The target is a putative GNAT family N-acyltransferase from Lonepinella koalarum, possibly a single domain of the full protein. The site combines a largely nonpolar helical surface near its N-terminus with neighboring strands and loops, and the binder is a 116-residue nanobody. All structures and binding outcomes here come from computational prediction, not measurement.

Target sequence: MMITEVWQLALVYEVRKSSVVIDENLPIDKEFDEEYGKTYHYVLIEQNGVGIATARLNISNKDYGKIERVAVAKGFKGQGYGRQIIQKAEAELKKLGYHRIVIKSRQSVVEFYQKLGYVADENSKEDGFIATIMVEKEV

Starting nanobody: QVQLQESGGGLVQAGGSLRLSCAASGNISRINVMGWYRQAPGKEREFVAGIHNVITVYADSVKGRFTISRDNAKNTVYLQMNSLKPEDTAVYYCAAYDVSVRKSYWGQGTQVTVSS

Co-folded model of the target and the binder:
């Protein structure tokens, strides 16, 4: 379910900060790159006021929904929450009328998305500082 | 221990604009997420918009018409409301959340009335 509360927004920020900025040493302004004027939605898994996982839904393209900034809080990694947050994001994008979902994945974790039914586009590989590949799924 | 004071409400004709302000005071050093809710007579309070750093979220009913922003130097959040409709008539409440103690803070509200 997409977030609709101020306290939920606080948890989205904390999960992203704790799982990516701190754990991967990414500068905060590189992780928090939301652009003025663009519309984003957020999904969250929380329990008893503790943020567990989040993802950003980018719906700026009318032909596909994009899942971005997938994050699982440090104490909850390896427990299936990555799968659950992707499934939650897919459900919300489907409710918005999207039938094609895309994700820009690191090449090193493409198998995770393939197990969730995503197909890698080998023509989209980029081998820059962080090697990436686009994966997509019809829902 | 955190006080929120809304201002900027009033009467405006449909199609007009208003800018709401919410100033935070007290022990605000840990108050980084703020937002707006509204409540029309006989209805439940509903979320309008929220801001935390560069992350903003809007209710579907106000997207493209309302813009939330924050002046960190003044500890003040703003709601710019454009293209106002009679349906936007409500008391608007400022809210803040302190994640470290899991506590919400609320303002007393400011009335917005949109006439046709």
């Amino acid at each position: 379910m997409m977030i609709t509360e101020v306290w939920q927004l606080a948890l989205v920020y904390e999960v992203r900060k704790s799982s990516v900025v701190i754990d991967e040493n990414l500068p905060i302004d590189k992780e928090f790159d939301e652009e003025y004027g663009k519309t984003y939605h957020y999904v969250l898994i929380e329990q008893n006021g503790v943020g567990i996982a989040t993802a950003r839904l980018n719906i700026s393209n009318k032909d596909y929904g994009k899942i971005e900034r997938v994050a699982v809080a440090k104490g909850f990694k390896g427990q299936g929450y990555g799968r659950q947050i992707i499934q939650k994001a897919e459900a919300e994008l489907k409710k918005l009328g999207y039938h094609r979902i895309v994700i820009k994945s690191r090449q090193s974790v493409v198998e995770f998305y393939q197990k969730l039914g995503y197909v890698a586009d080998e023509n989209s590989k980029e081998d820059g500082f962080i090697a990436t590949i686009m994966v997509e799924k019809e829902v | 221990q955190v006080q929120l004071q809304e201002s900027g409400g009033g009467l405006v004709q449909a199609g007009g604009s208003l800018r709401l302000s919410c100033a935070a005071s007290g022990n605000i050093s840990r108050i980084n997420v703020m937002g707006w809710y509204r409540q029309a007579p006989g209805k439940e309070r509903e979320f309008v918009a929220g801001i935390h750093n560069v992350i903003t979220v809007y209710a579907d009913s106000v997207k493209g018409r309302f813009t939330i922003s924050r002046d960190n130097a003044k500890n003040t959040v703003y709601l710019q409301m454009n293209s106002l409709k009679p349906e936007d008539t409500a008391v608007y409440y400022c809210a803040a959340y302190d994640v470290s103690v899991r506590k919400s803070y609320w303002g007393q509200g400011t009335q917005v009335t949109v006439s046709s």

Residues are numbered sequentially along each chain, without an antibody numbering scheme. Substitutions are always in the nanobody, and each design is built from and compared with the current lead, initially the starting sequence.

The first design is M34W+G50T. M34 in CDR1 grazes target V6, and G50 in CDR2 grazes target L9. The predicted interaction with the target suffers greatly, and no reliable binding pose emerges. Both replacements add bulk that may not fit, though either could be responsible.

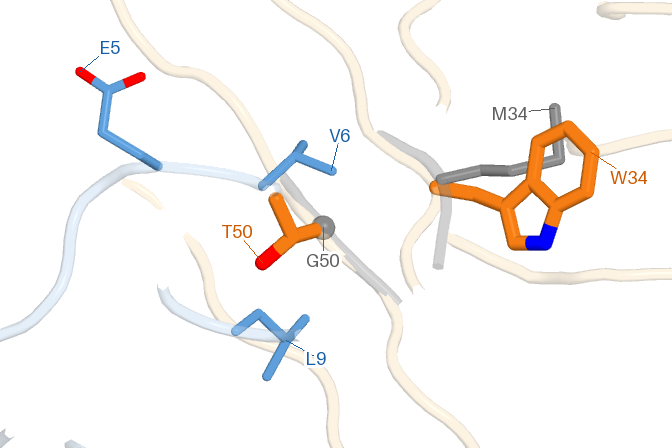
M34W+G50T overlaid on the earlier pose near target E5, V6 and L9, with old side chains gray, new ones orange and target residues blue. Only one of the repeated predictions is pictured each time, with dashes for its possible hydrogen bonds; the text follows the consensus of the predictions, so the two can differ.

G35K+T56Y replaces CDR1 residue G35, which brushes target V6, and CDR2 residue T56, which brushes target Y40 and Y42. Predicted affinity declines steeply, leaving no credible complex. Lysine beside a nonpolar valine is a plausible cause, but so is the added tyrosine ring.

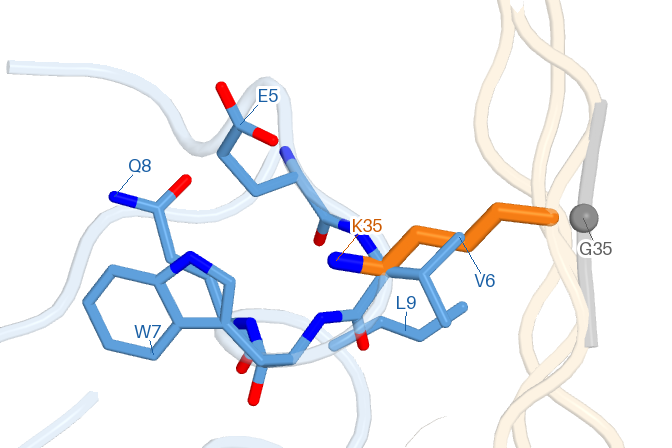
G35K overlaid on the earlier pose beside target V6, W7 and L9.

In N53P+R102T, the original N53 of CDR2 rests against target Y13 and hydrogen-bonds to it, while R102 of CDR3 hydrogen-bonds to the backbone of target N48. Modelled binding is far worse, with no dependable pose. Proline cannot supply asparagine's hydrogen bond and threonine lacks arginine's reach, so either loss may matter.

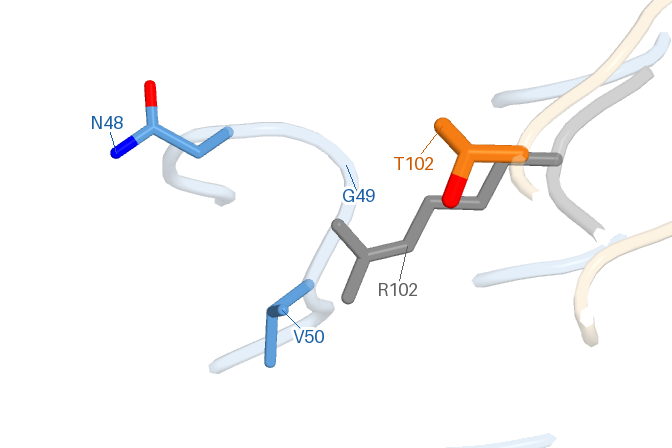
R102T with target N48, G49 and V50.

M34V+H52W+I55W+R102I revisits M34, near target V6, and R102, bonded to target N48. It also changes CDR2 residues H52, which lies against target L9 and Y13, and I55, which meets target L9, F32 and Y42. The computed interaction suffers badly, and the nanobody finds no convincing placement. The tryptophans could overcrowd CDR2, but the other substitutions cloud the explanation.

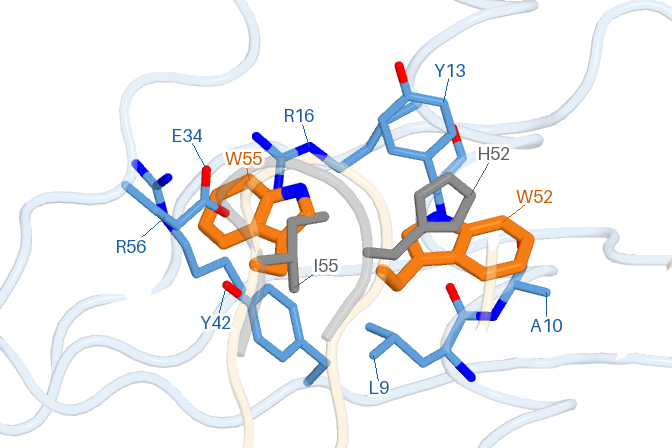
H52W and I55W overlaid on the earlier pose among target L9, Y13, E34 and Y42.

H52W alone tests the histidine that sits against target L9 and Y13. Predicted affinity falls sharply, again without a trustworthy pose. This substitution is therefore sufficient to disrupt the model, probably because an indole is too large for the space beside the helix.

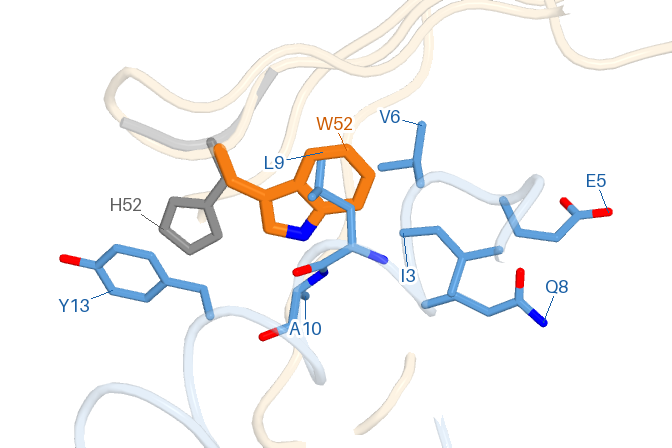
H52W overlaid on the earlier pose near target L9, A10 and Y13.

V33A+H52A changes the same histidine together with V33 of CDR1, which contacts target V6, L9 and A10. Here predicted binding improves, and the design becomes the current lead. A52 still touches target L9 and Y13, A33 retains only target A10, and nanobody N32 now packs against A10 too. Smaller side chains may let the loops settle more comfortably on the helix, although neither alanine can be credited separately.

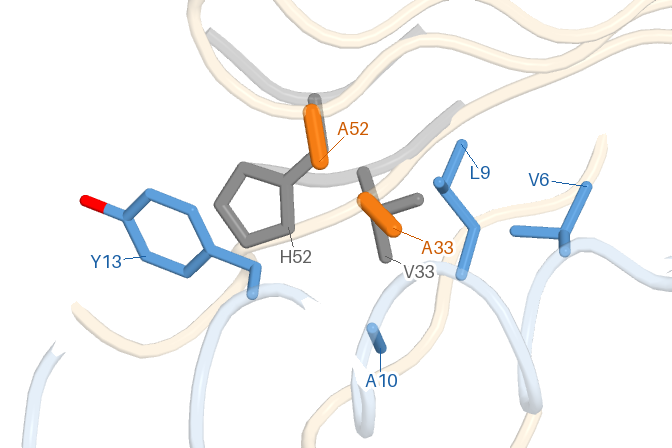
V33A and H52A facing target V6, L9, A10 and Y13.

N32H+V57Y+Y97R+R102Y spans all three CDRs. N32 touches target A10 and hydrogen-bonds to E14, V57 rests on target I3 and Y42, Y97 covers target W7 and A10, and R102 bonds to the target N48 backbone. The modelled interaction is much poorer, and no pose is secure. Arginine at position 97 would put a charge on a hydrophobic patch, one of several possible causes.

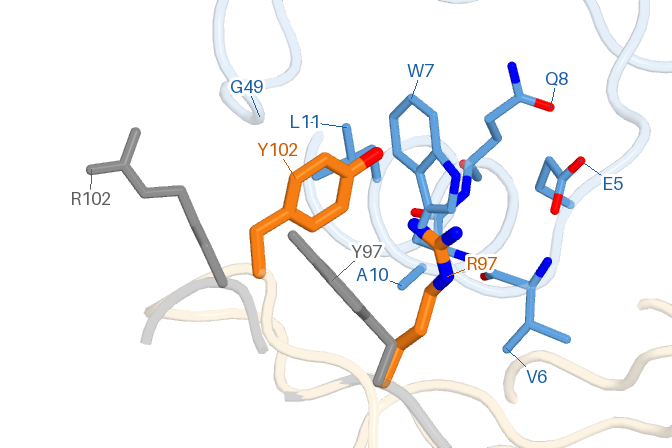
Y97R and R102Y overlaid on the earlier pose near target W7, A10 and G49.

A52P+I55V alters A52, against target L9 and Y13, and I55, against target L9, F32 and Y42. Expected affinity drops far below that of the current lead, with no reliable complex. Proline may distort CDR2, or the shorter valine may leave its hydrophobic niche underfilled.

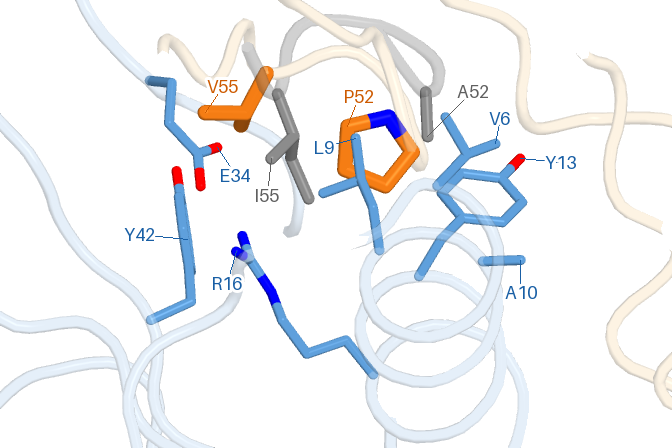
A52P and I55V overlaid on the earlier pose among target L9, Y13 and Y42.

G35D changes only the glycine that skims target V6. Predicted binding suffers severely, and the pose becomes uncertain. Together with the earlier lysine variant, this suggests that the position has little room for a side chain, or tolerates neither sign of charge.

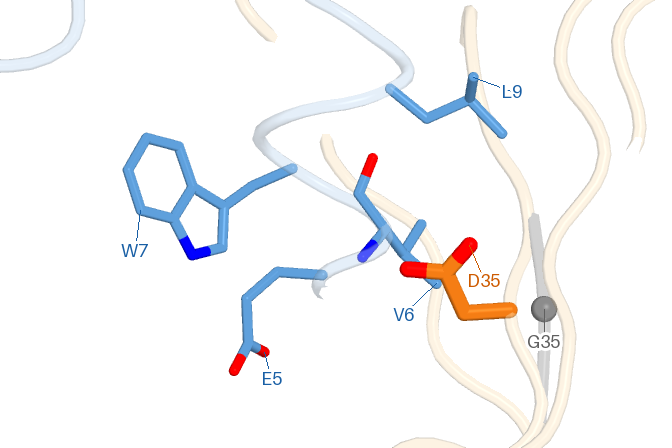
G35D overlaid on the earlier pose beside target E5, V6 and W7.

A33I+G50F+A52L+I55N replaces A33 on target A10, G50 at the edge of target L9, A52 on target L9 and Y13, and I55 among target L9, F32 and Y42. The interaction is predicted to weaken greatly, with no credible placement. Crowding at the small positions could explain this, as could a polar asparagine in nonpolar surroundings.

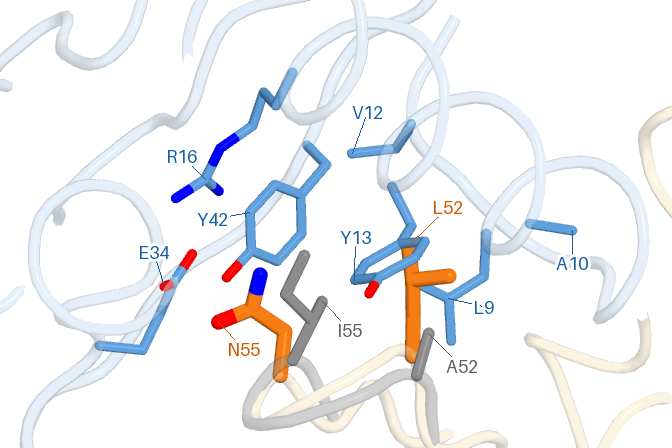
A52L and I55N overlaid on the earlier pose near target L9, Y13 and Y42.

N32W+A33L changes neighbors that both touch target A10, with N32 also hydrogen-bonding to target E14. Computed affinity declines heavily, and no convincing pose remains. CDR1 may lie too close to the helix for this much added volume.

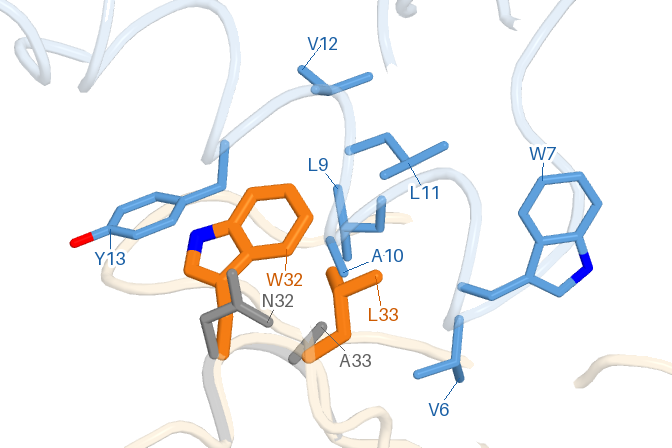
N32W and A33L overlaid on the earlier pose near target L9, A10 and Y13.

V57I adds one carbon to the valine that rests on target I3 and Y42. Modelled binding improves, making this the current lead. I57 keeps those contacts and also reaches target T4 and L9. The longer side chain probably fills spare space while preserving valine's branched, hydrophobic character.

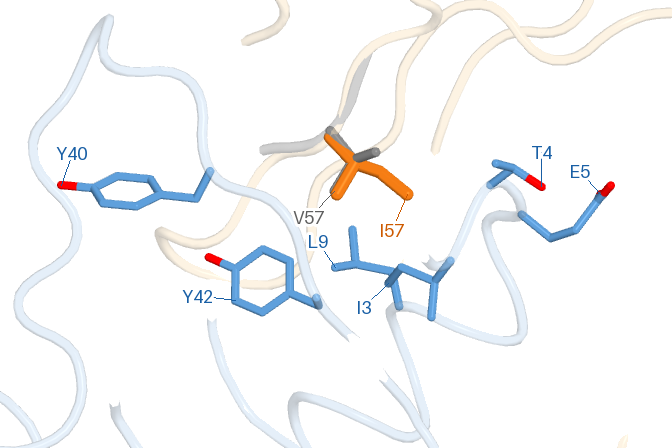
V57I among target I3, T4, L9 and Y42.

Y97L replaces the CDR3 tyrosine lying on target W7 and A10. The predicted interaction suffers greatly. L97 keeps target W7 and picks up V6 but loses A10, while nanobody S69 gains packing and a hydrogen bond with target Y36. That distant contact hints at a shifted nanobody. Hydrophobicity alone seems insufficient at position 97, where a broad aromatic ring may be needed to span W7 and A10.

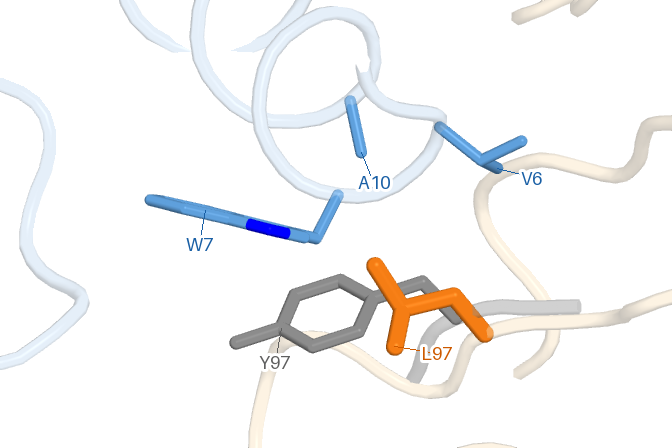
Y97L beside target V6, W7 and A10.

The next design is N32V+G50A+N53Y+S100R. In the current lead, N32 touches target A10 and Y13 and hydrogen-bonds to E14, G50 grazes target V6 and L9, N53 rests on target Y13, and S100 in CDR3 has no persistent partner. Predicted affinity improves, and this design becomes the current lead.

V32 keeps target A10 and Y13 without the hydrogen bond. A50 packs against target V6, a contact that framework residue F47 gives up. Y53 extends beyond target Y13 to I28 and F32, while R100 finds no lasting contact. Broader nonpolar packing is a likely explanation, but the individual contributions are unresolved.

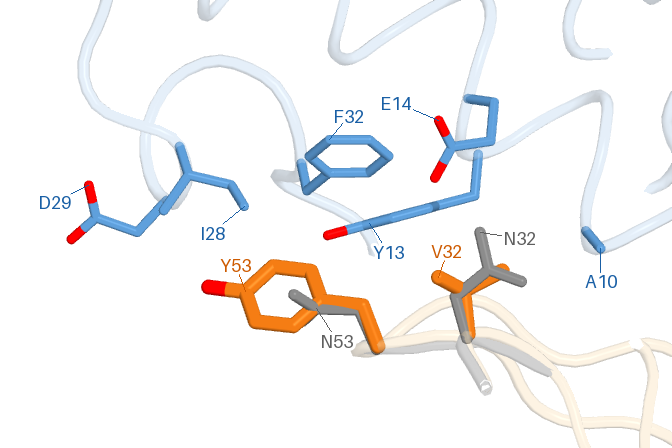
N32V and N53Y with target A10, Y13, I28 and F32.

Y53W+Y97Q changes the tyrosine on target Y13, I28 and F32 and the tyrosine on target W7 and A10. Binding is predicted to suffer greatly. W53 retains only target Y13, Q97 has no stable contact, and framework residue K63 loses its hydrogen bond to target H41. Packing thins at both positions, so either may contribute, and the loss at 97 fits the earlier leucine result.

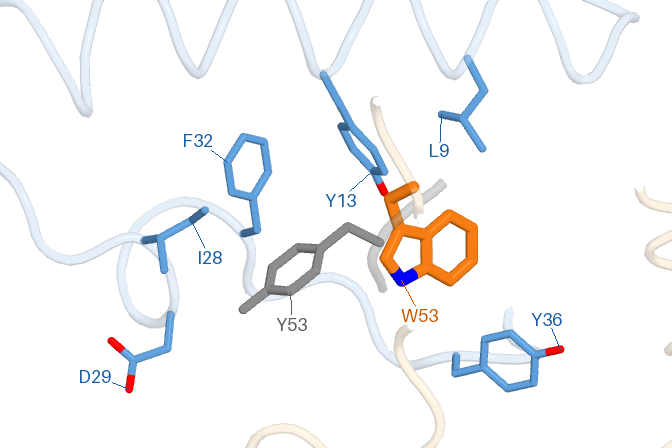
Y53W near target Y13, I28 and F32.

A52K places lysine where alanine meets target L9 and Y13. The modelled interaction deteriorates sharply, with no dependable pose. As with tryptophan, size is a likely problem, here perhaps compounded by burying a charge.

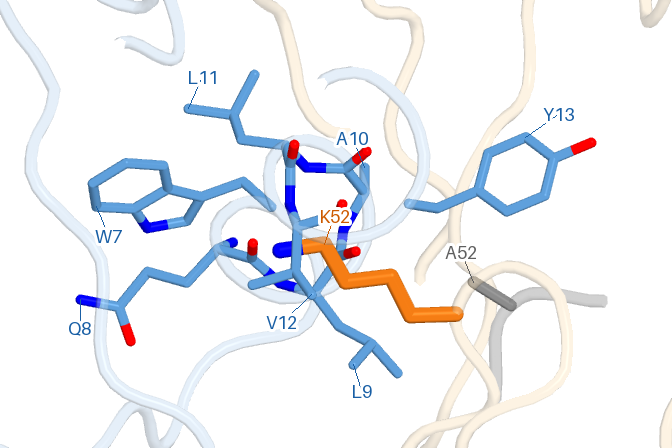
A52K overlaid on the earlier pose near target L9, A10 and Y13.

The best design overall carries N32V+V33A+G50A+H52A+N53Y+V57I+S100R. It is predicted to bind far better than the starting nanobody, and its interface is modelled with confidence.

Final sequence: QVQLQESGGGLVQAGGSLRLSCAASGNISRIVAMGWYRQAPGKEREFVAAIAYVITIYADSVKGRFTISRDNAKNTVYLQMNSLKPEDTAVYYCAAYDVRVRKSYWGQGTQVTVSS

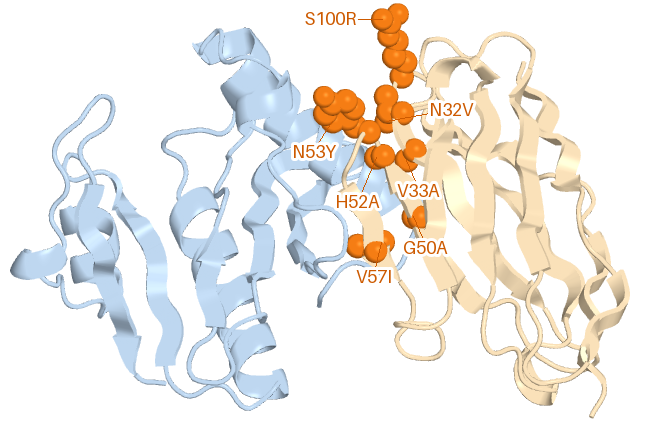
The final complex, with the target pale blue, the nanobody pale orange and side chains that differ from the start as orange spheres.

Against this target, the predictions favor small residues facing the helix that bears V6, L9, A10 and Y13. In the nanobody, that means alanine at 33, 50 and 52, with glycine retained at 35. Around them, they favor nonpolar side chains of well-matched size: V32 on target A10 and Y13, I55 among target L9, Y13, F32 and Y42, and I57 across target I3, T4, L9 and Y42. Tyrosine suits position 53, against target Y13, I28 and F32, and position 97, against target W7 and A10. Among these choices, single substitutions directly support G35, A52, I57 and Y97; the others rest on combined changes.

The favored model also retains hydrogen bonds from nanobody Y37 to target E5 and the V6 backbone, from K63 to target H41, and from R102 to the target N48 backbone, although none is tested in isolation. The predictions argue most clearly against bulk or charge at 52, aspartate at 35, and trading the aromatic ring at 97 for leucine.